The target is the catalytic domain of a class A beta-lactamase from Actinomycetes: MRSQTEWSILAVEADTGEVLIESDPDLLLPTASVGKVFLLHHLAELLDEDESLGRLLLRKDSVEPVADSGLWQHLDVPALTLNDCARLVGAVSDNLATNVLLDHVGLAPVQAVASRLAPGGSMLNDSVRDVRTPEDPPTLSLGCAADWVAYFRTPHPTVLSWLAPATDLSMVSSAFGLDPLAHTGPVPTDLANRLQVWSKTGTDDGVRAEVGLLDVAGRRAAYAVICRFEGEVVPVLGQMRAYGTLLLDVLQGG

The starting binder is a nanobody: ELQLVESGGGLVQAGGSLTVSCAASGRTIFTLDLAWSRQAPGKERELVAGIDNGGVTFYADTVKGRFTISRDNAKNTLYLQMNSLKPEDTAMYYCAATDGYLFTKVENYDYWGQGTQVTVSG

Backbone model:
Amino acid sequence: MRSQTEWSILAVEADTGEVLIESDPDLLLPTASVGKVFLLHHLAELLDEDESLGRLLLRKDSVEPVADSGLWQHLDVPALTLNDCARLVGAVSDNLATNVLLDHVGLAPVQAVASRLAPGGSMLNDSVRDVRTPEDPPTLSLGCAADWVAYFRTPHPTVLSWLAPATDLSMVSSAFGLDPLAHTGPVPTDLANRLQVWSKTGTDDGVRAEVGLLDVAGRRAAYAVICRFEGEVVPVLGQMRAYGTLLLDVLQGG
Amino acid sequence: ELQLVESGGGLVQAGGSLTVSCAASGRTIFTLDLAWSRQAPGKERELVAGIDNGGVTFYADTVKGRFTISRDNAKNTLYLQMNSLKPEDTAMYYCAATDGYLFTKVENYDYWGQGTQVTVSG
Repeated sequence: MRSQTEWSILAVEADTGEVLIESDPDLLLPTASVGKVFLLHHLAELLDEDESLGRLLLRKDSVEPVADSGLWQHLDVPALTLNDCARLVGAVSDNLATNVLLDHVGLAPVQAVASRLAPGGSMLNDSVRDVRTPEDPPTLSLGCAADWVAYFRTPHPTVLSWLAPATDLSMVSSAFGLDPLAHTGPVPTDLANRLQVWSKTGTDDGVRAEVGLLDVAGRRAAYAVICRFEGEVVPVLGQMRAYGTLLLDVLQGG
Repeated sequence: ELQLVESGGGLVQAGGSLTVSCAASGRTIFTLDLAWSRQAPGKERELVAGIDNGGVTFYADTVKGRFTISRDNAKNTLYLQMNSLKPEDTAMYYCAATDGYLFTKVENYDYWGQGTQVTVSG
């Protein structure tokens, strides 16, 4: 449907803030799992104060089981370090690891981080749930492109390290020609000979979002592409890939 | 069949402003991605700005902060507002459209106008 999508889009050259592409960057939309980046940032700040917290063992059975994204729900191992939980959240958007981490640190401190970092109103509203009732927050997270671009201009390096192995390259990043399972360092591509991305996606019914940092041969773009839609998802993914191609074109030759 | 006709070109002093327009006929533009390009004498045609059907924009580095692309789907018209003009902006300005996706390369655009001359003196 021609008018059944809403977009919040921004990409800037990370060093200068120069706008590369833009549409409604302050529009606040559902972002599903993108809000987990606020949890990762909070953990990174805790590790700055006390690195040994990263080795703390956290138990799978400290929370109720949750389904959908992630690997830990399918593994036999009953505990993982705080660092390994964060790695799972960054790499595969692990729902169980997300909830174990939130149980450990609390949602309220994570929301305080979001309030400080995201003046446009981007927020992690809840833990992950298999089913949301009318008494629950209606979305896991909300976000606007301006907030996420501001974050990815000066991101916490530990958060980047957890996002580097992200496997969901199905949206904007599908334009980058990377192997989703093997791209954690700069790799040659047909497009630029050297390309690296750090990104987080969000997926829900009627929601597709990707936020991140793209480096092409030393030129860096902070970007966010957020869509709320009705109807079929494949055309939305095609448009998200097209924005990825446009971003590469503008960053390389603009 | 889509036809694109540019207008509004002319002679302007350096530092001045000018708006060029592109009127579309034969087809509505609301599903199209649109761009402005320019060609200076002896130079290759280059894209200077683009706008997709959802309003997402890009600009070439040489015009950022000075040029603004916009579209009015109800009037079936594309605009380029050019401010702080420089002699280097002297060129034939062309309107372009595609059924495909917005790109920074001229070969991705399927429909072209005849152009309007912009000359910046001083």

The site spans a target strand and adjoining loop around Glu18 to Ser23, and a helix carrying Gln239, Ala242, Tyr243, Leu246 and Asp249. The nanobody meets it with CDR2, CDR3 and part of its framework. Residues are numbered sequentially along each chain, not by an antibody scheme. All structures and effects on binding described here are inferred by computation, and none is measured.

## Thr57Trp

What happens when Thr57 in the binder's CDR2 becomes tryptophan? The change is predicted to improve binding. Threonine makes a backbone hydrogen bond with target Glu22, whereas tryptophan lies against both Val19 and Glu22. Its broad ring probably covers surface that threonine cannot reach. This mutant becomes the parent sequence, the basis for the next comparison.

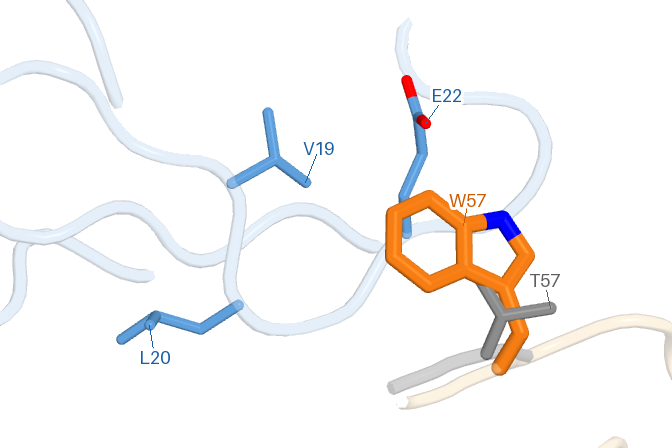
Thr57Trp is shown with the old side chain in gray, the new one in orange, and target Val19, Leu20 and Glu22 in blue. Dashes in these pictures mark polar contacts in a single prediction; the description keeps to bonds found in a majority of the models.

## Phe58Tyr and Gly100Ala

How does the binder fare with Phe58Tyr in CDR2 and Gly100Ala in CDR3? Together they are predicted to destabilize the complex greatly, and neither is kept. In the parent sequence, Phe58 rests on target Leu246, while Gly100 has no consistent partner. The mutant cannot be placed reliably on the target, and this pair alone does not reveal which change is responsible.

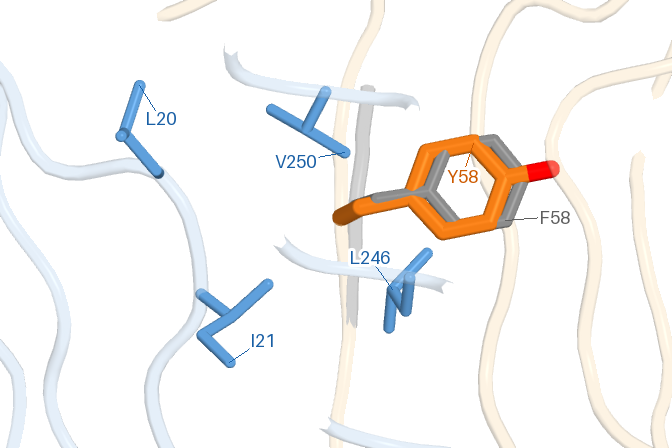
Phe58Tyr is shown beside target Leu20, Ile21, Leu246 and Val250.

## Thr104Asn

What does asparagine do in place of Thr104 in CDR3? It is predicted to impair binding severely, so threonine stays. Thr104 hydrogen-bonds to target Asp249, but the mutant yields no dependable arrangement to compare. Since asparagine can also form hydrogen bonds, threonine's compact, branched shape may be what is missed.

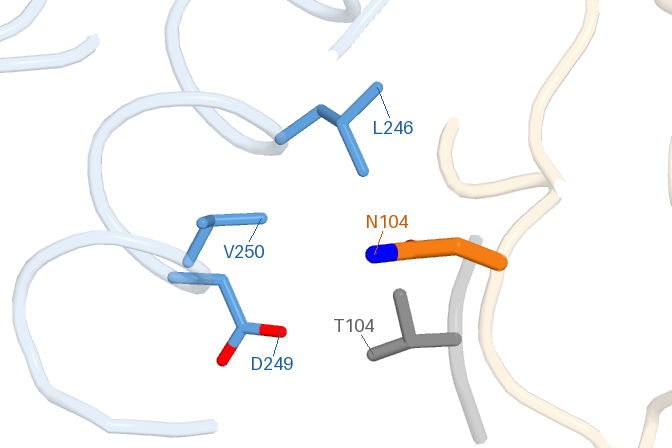
Thr104Asn appears with target Leu246, Asp249 and Val250.

## Tyr101Phe and Lys105Leu

What follows from combining Tyr101Phe and Lys105Leu in CDR3? A much less stable complex is predicted, and the parent sequence stands. Tyr101 lies along target Gly238, Gln239 and Ala242, while Lys105 only grazes Asp249 and Gly254. The mutant lacks a hydroxyl and a positive charge, and its position on the target is uncertain. Either loss could matter.

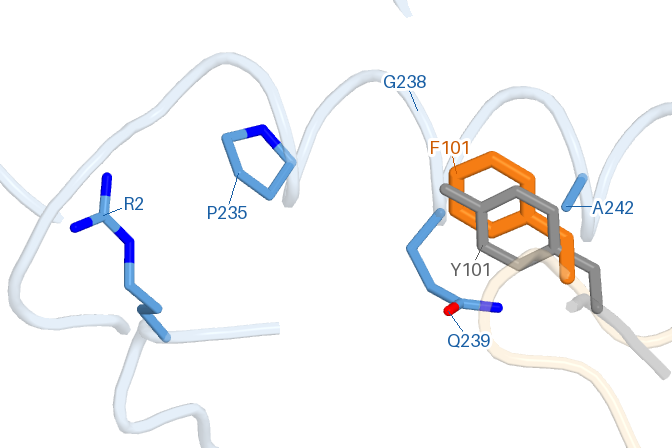
Tyr101Phe is drawn near target Arg2, Gly238, Gln239 and Ala242.

## Asn53Glu

How does a negative charge from Asn53Glu affect CDR2? Predicted binding stays about the same, and the change is not adopted here. Asparagine hydrogen-bonds to target Arg2, whereas glutamate makes only glancing contact with it. Attraction between the opposite charges may just offset the lost bond.

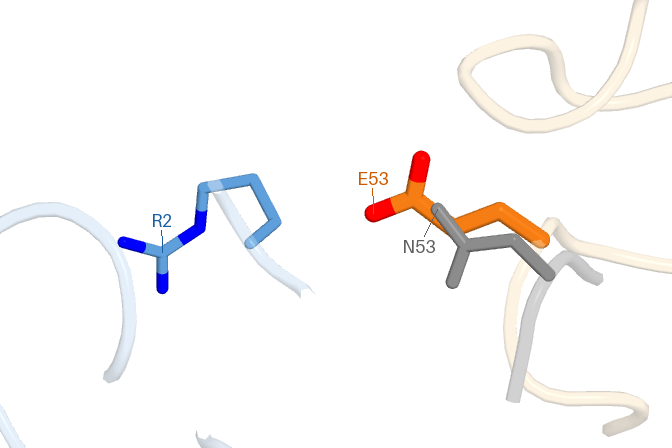
Asn53Glu is shown with target Arg2.

## Trp57Tyr

What if the binder's Trp57 becomes tyrosine? The complex is predicted to be about as stable as before, and tryptophan is retained. Tyrosine gives up target Val19 but stays against Glu22 and hydrogen-bonds to it. Elsewhere, binder Tyr101 loses contact with target Gly238. The new bond plausibly balances the reduced coverage.

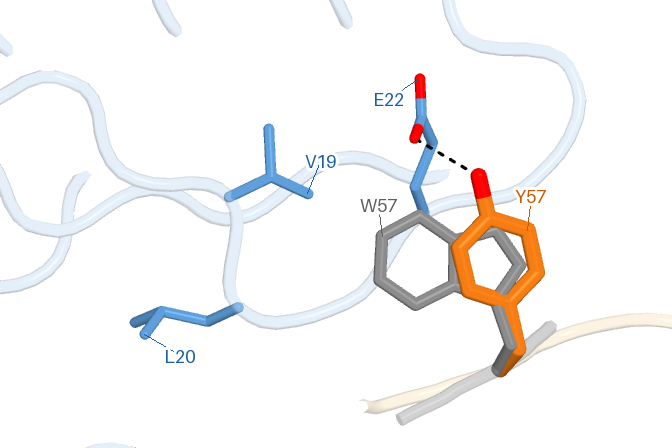
Trp57Tyr appears beside target Val19, Leu20 and Glu22.

## Asp52Ile

What is the effect of Asp52Ile in CDR2? The change is predicted to destabilize the complex sharply and is dropped. Asp52 forms a hydrogen bond with target Tyr243, which isoleucine's hydrocarbon side chain cannot make. That loss is a likely cause, although the mutant's modelled placement is too uncertain to confirm it.

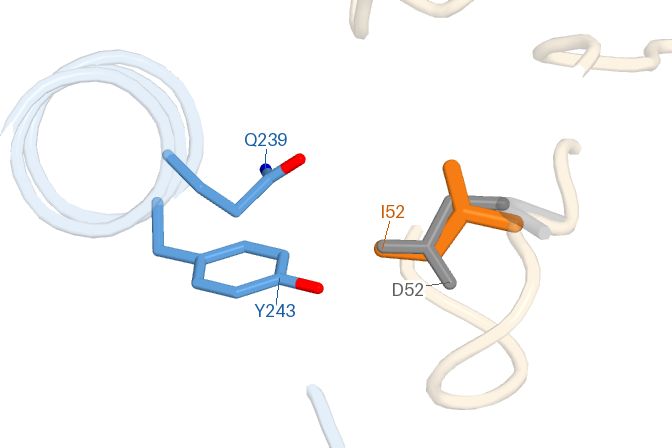
Asp52Ile is laid onto the parent sequence's pose, near target Gln239 and Tyr243.

## Asp33Met

How does the binder respond to Asp33Met in CDR1? Binding is predicted to be greatly impaired, so aspartate remains. Asp33 only brushes target Arg2, and the mutant has no well-defined docking. So faint a contact does not explain the result, though the aspartate might contribute through its charge or by supporting the binder's loops.

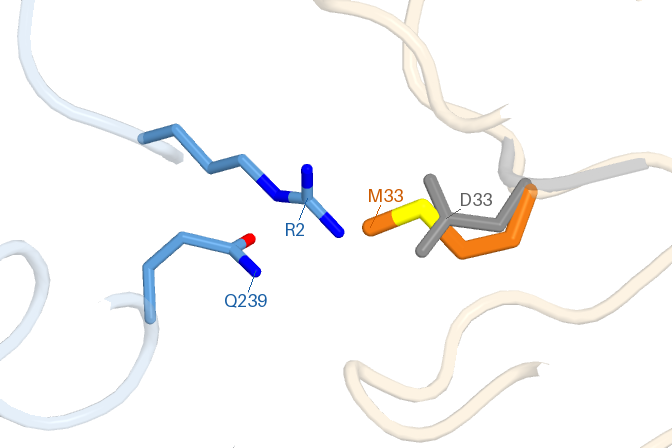
Asp33Met is overlaid on the parent sequence's pose, with target Arg2 and Gln239.

## Gly54Tyr

What comes of adding a large ring to CDR2 through Gly54Tyr? It is predicted to stabilize the complex greatly. Glycine scarcely reaches target Ser23. Tyrosine settles against target Trp7 and Gln239, and the residue also makes a backbone hydrogen bond to Ser23. The ring probably fills unused space between the target's strands and helix. This mutant is the new parent sequence.

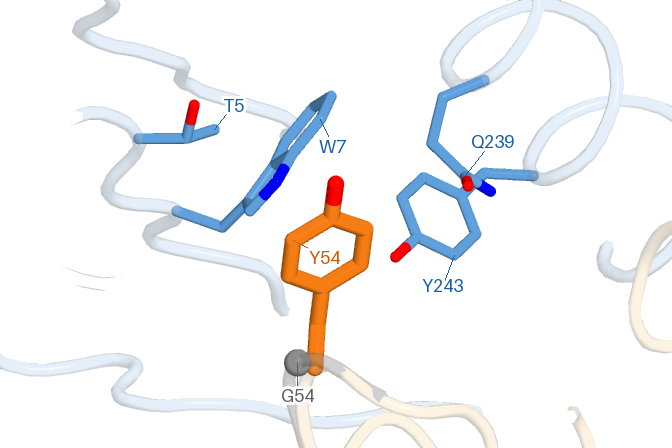
Gly54Tyr is shown among target Thr5, Trp7, Gln239 and Tyr243.

## Phe58Tyr

What does Phe58Tyr do on its own? It leaves predicted binding essentially unchanged and is not carried forward. Either ring rests on target Leu246 and Val250, and the mutant adds a contact between binder Phe30 and target Arg2. Tolerance of the hydroxyl casts suspicion on Gly100Ala in the earlier pair, although the parent sequence now differs.

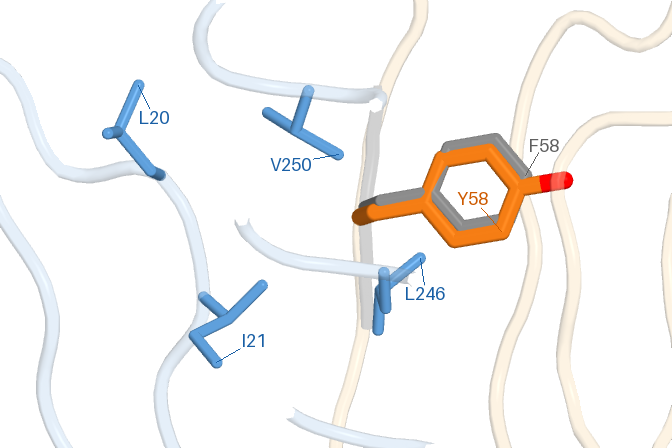
Phe58Tyr is drawn with target Leu20, Ile21, Leu246 and Val250.

## Asp52Leu and Phe58Tyr

And if Phe58Tyr comes with Asp52Leu? This pair is predicted to impair binding heavily and is set aside. The parent sequence has Asp52 bonded to target Tyr243 and Phe58 against Leu246 and Val250, but the mutant gives no trustworthy arrangement. Because Phe58Tyr alone is neutral on this same parent, Asp52Leu is the likely cause. Like isoleucine, leucine cannot supply the hydrogen bond.

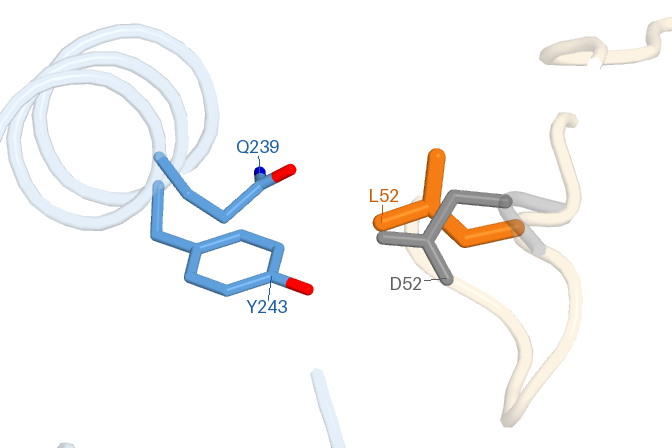
Asp52Leu is superimposed on the parent sequence's pose, beside target Gln239 and Tyr243.

## Trp57Leu

How does leucine compare with the binder's Trp57? Trp57Leu is predicted to destabilize the complex, so tryptophan stays. Close contact with target Val19 and Glu22 gives way to light touches on Leu20, Ile21 and Glu22, and binder Phe58 loses target Val250. Considering threonine and tyrosine too, this spot seems to favor a flat aromatic face over hydrophobicity alone.

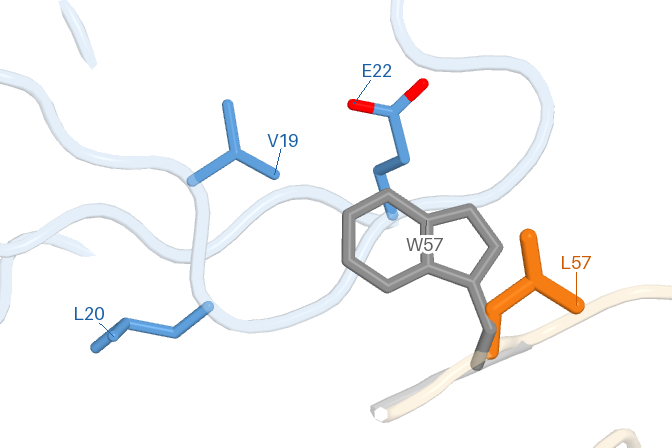
Trp57Leu appears with target Val19, Leu20 and Glu22.

## Asn53Glu and Val56Leu

What do Asn53Glu and Val56Leu do together in CDR2? They are predicted to improve binding, and both enter the parent sequence. Asn53 has no steady partner at this stage, whereas Glu53 forms a salt bridge with target Arg2. Val56 contacts target Tyr243, and the longer leucine also reaches Ile9, Ile21 and Ser23.

Elsewhere, binder Trp57 gains a backbone hydrogen bond with target Glu22, binder Lys64 bonds to the backbone of target Val19, and binder Phe103 meets target Leu246. Charge pairing and fuller hydrophobic packing may both help. Asn53Glu alone is neutral on an earlier parent, but neither change is isolated on this one.

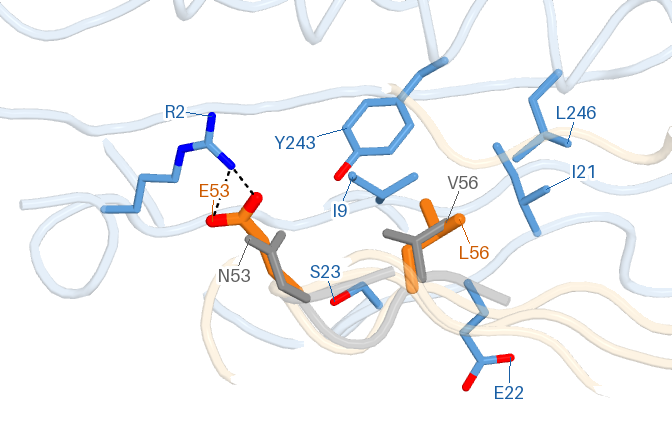
Val56Leu and Asn53Glu are shown with target residues including Arg2, Ile9, Ile21, Ser23 and Tyr243.

## Tyr101Met

What happens when Tyr101Met puts a flexible chain into CDR3? A large loss of complex stability is predicted, and tyrosine is kept. Its ring spans target Gly238, Gln239 and Ala242, while methionine holds only Ala242. Binder Lys64 also loses its bond to target Val19, and binder Phe103 leaves target Thr245 and Leu246. The rigid tyrosine may therefore help seat the wider interface.

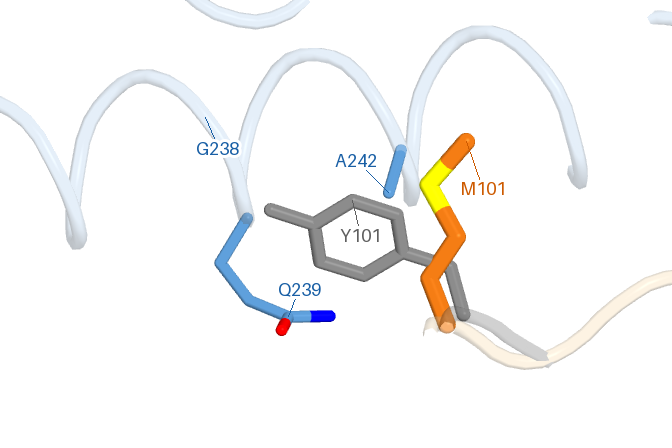
Tyr101Met is drawn beside target Gly238, Gln239 and Ala242.

## Phe103Gly

What results when Phe103Gly removes a CDR3 side chain? The change is predicted to stabilize the complex, and the mutant becomes the parent sequence. Phenylalanine contacts target Thr245, Leu246 and Asp249, whereas glycine merely skims Leu246. Binder Thr104 also loses its hydrogen bond to target Asp249. These losses do not explain the gain, though glycine might let the loop adopt a less strained shape.

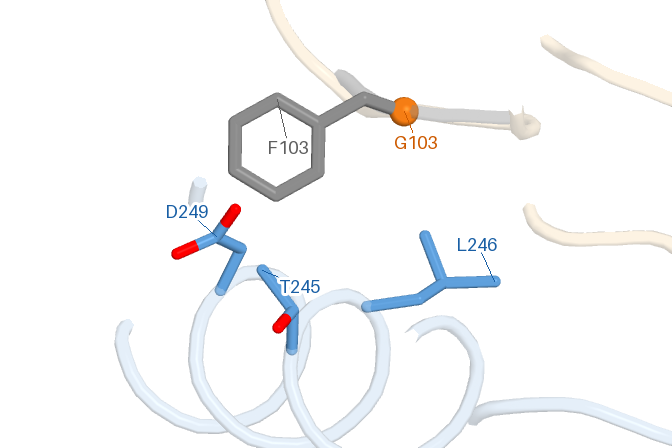
Phe103Gly appears near target Thr245, Leu246 and Asp249.

## Thr104Ile

How does the binder fare with Thr104Ile? Little change in binding is predicted, so threonine remains. Thr104 sits against target Asp249 and Gly254 and hydrogen-bonds to the Gly254 backbone, while isoleucine keeps only the Asp249 contact. Unlike asparagine, both branch at the beta carbon. Shape may thus matter more than polarity here, although the asparagine mutant has a different parent.

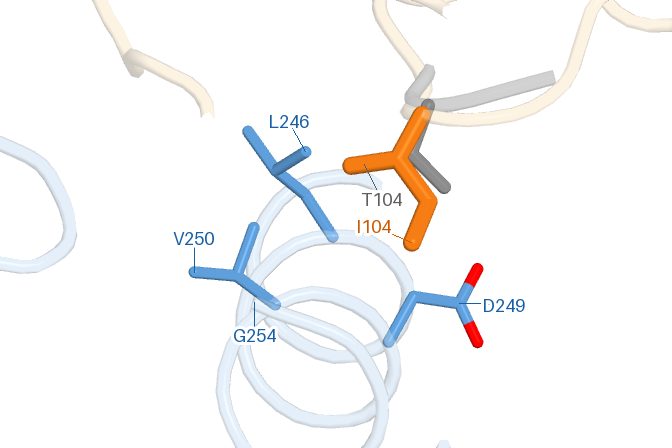
Thr104Ile is shown with target Leu246, Asp249, Val250 and Gly254.

## The best design

The best design overall carries Asn53Glu, Gly54Tyr, Val56Leu, Thr57Trp and Phe103Gly. It is predicted to bind far better than the starting nanobody, with a confidently modelled interface in which binder Tyr54 lies against target Thr5 and Trp7.

Its sequence is: ELQLVESGGGLVQAGGSLTVSCAASGRTIFTLDLAWSRQAPGKERELVAGIDEYGLWFYADTVKGRFTISRDNAKNTLYLQMNSLKPEDTAMYYCAATDGYLGTKVENYDYWGQGTQVTVSG

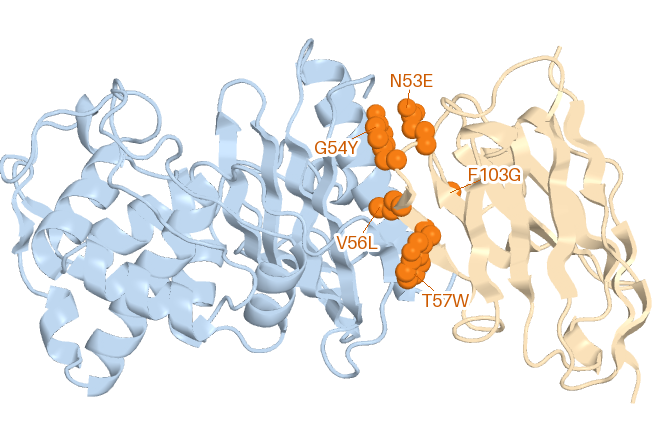
The whole complex is shown with the target in pale blue, the binder in pale orange, and the side chains that differ from the start as orange spheres.

## What the target wants

The predictions favor a CDR2 that bridges the target's strands and helix. It has tyrosine at 54 against target Trp7, tryptophan or tyrosine at 57 over Glu22, and phenylalanine or tyrosine at 58 on Leu246 and Val250. Binder Asp52 supplies a hydrogen bond to target Tyr243. Glu53 and Leu56 are favored as a pair, facing target Arg2 and the hydrophobic patch around Ile9 and Ile21.

In CDR3, they favor tyrosine at 101 against the helix, glycine over phenylalanine at 103, and a beta-branched residue at 104. Framework Lys64 adds a modelled salt bridge to target Glu18, though no mutant tests it.

The predictions argue against hydrophobic replacements for binder Asp52 or Asp33, leucine at 57, methionine at 101 and asparagine at 104. Gly100Ala, Tyr101Phe and Lys105Leu also call for caution, although each appears only as part of a pair.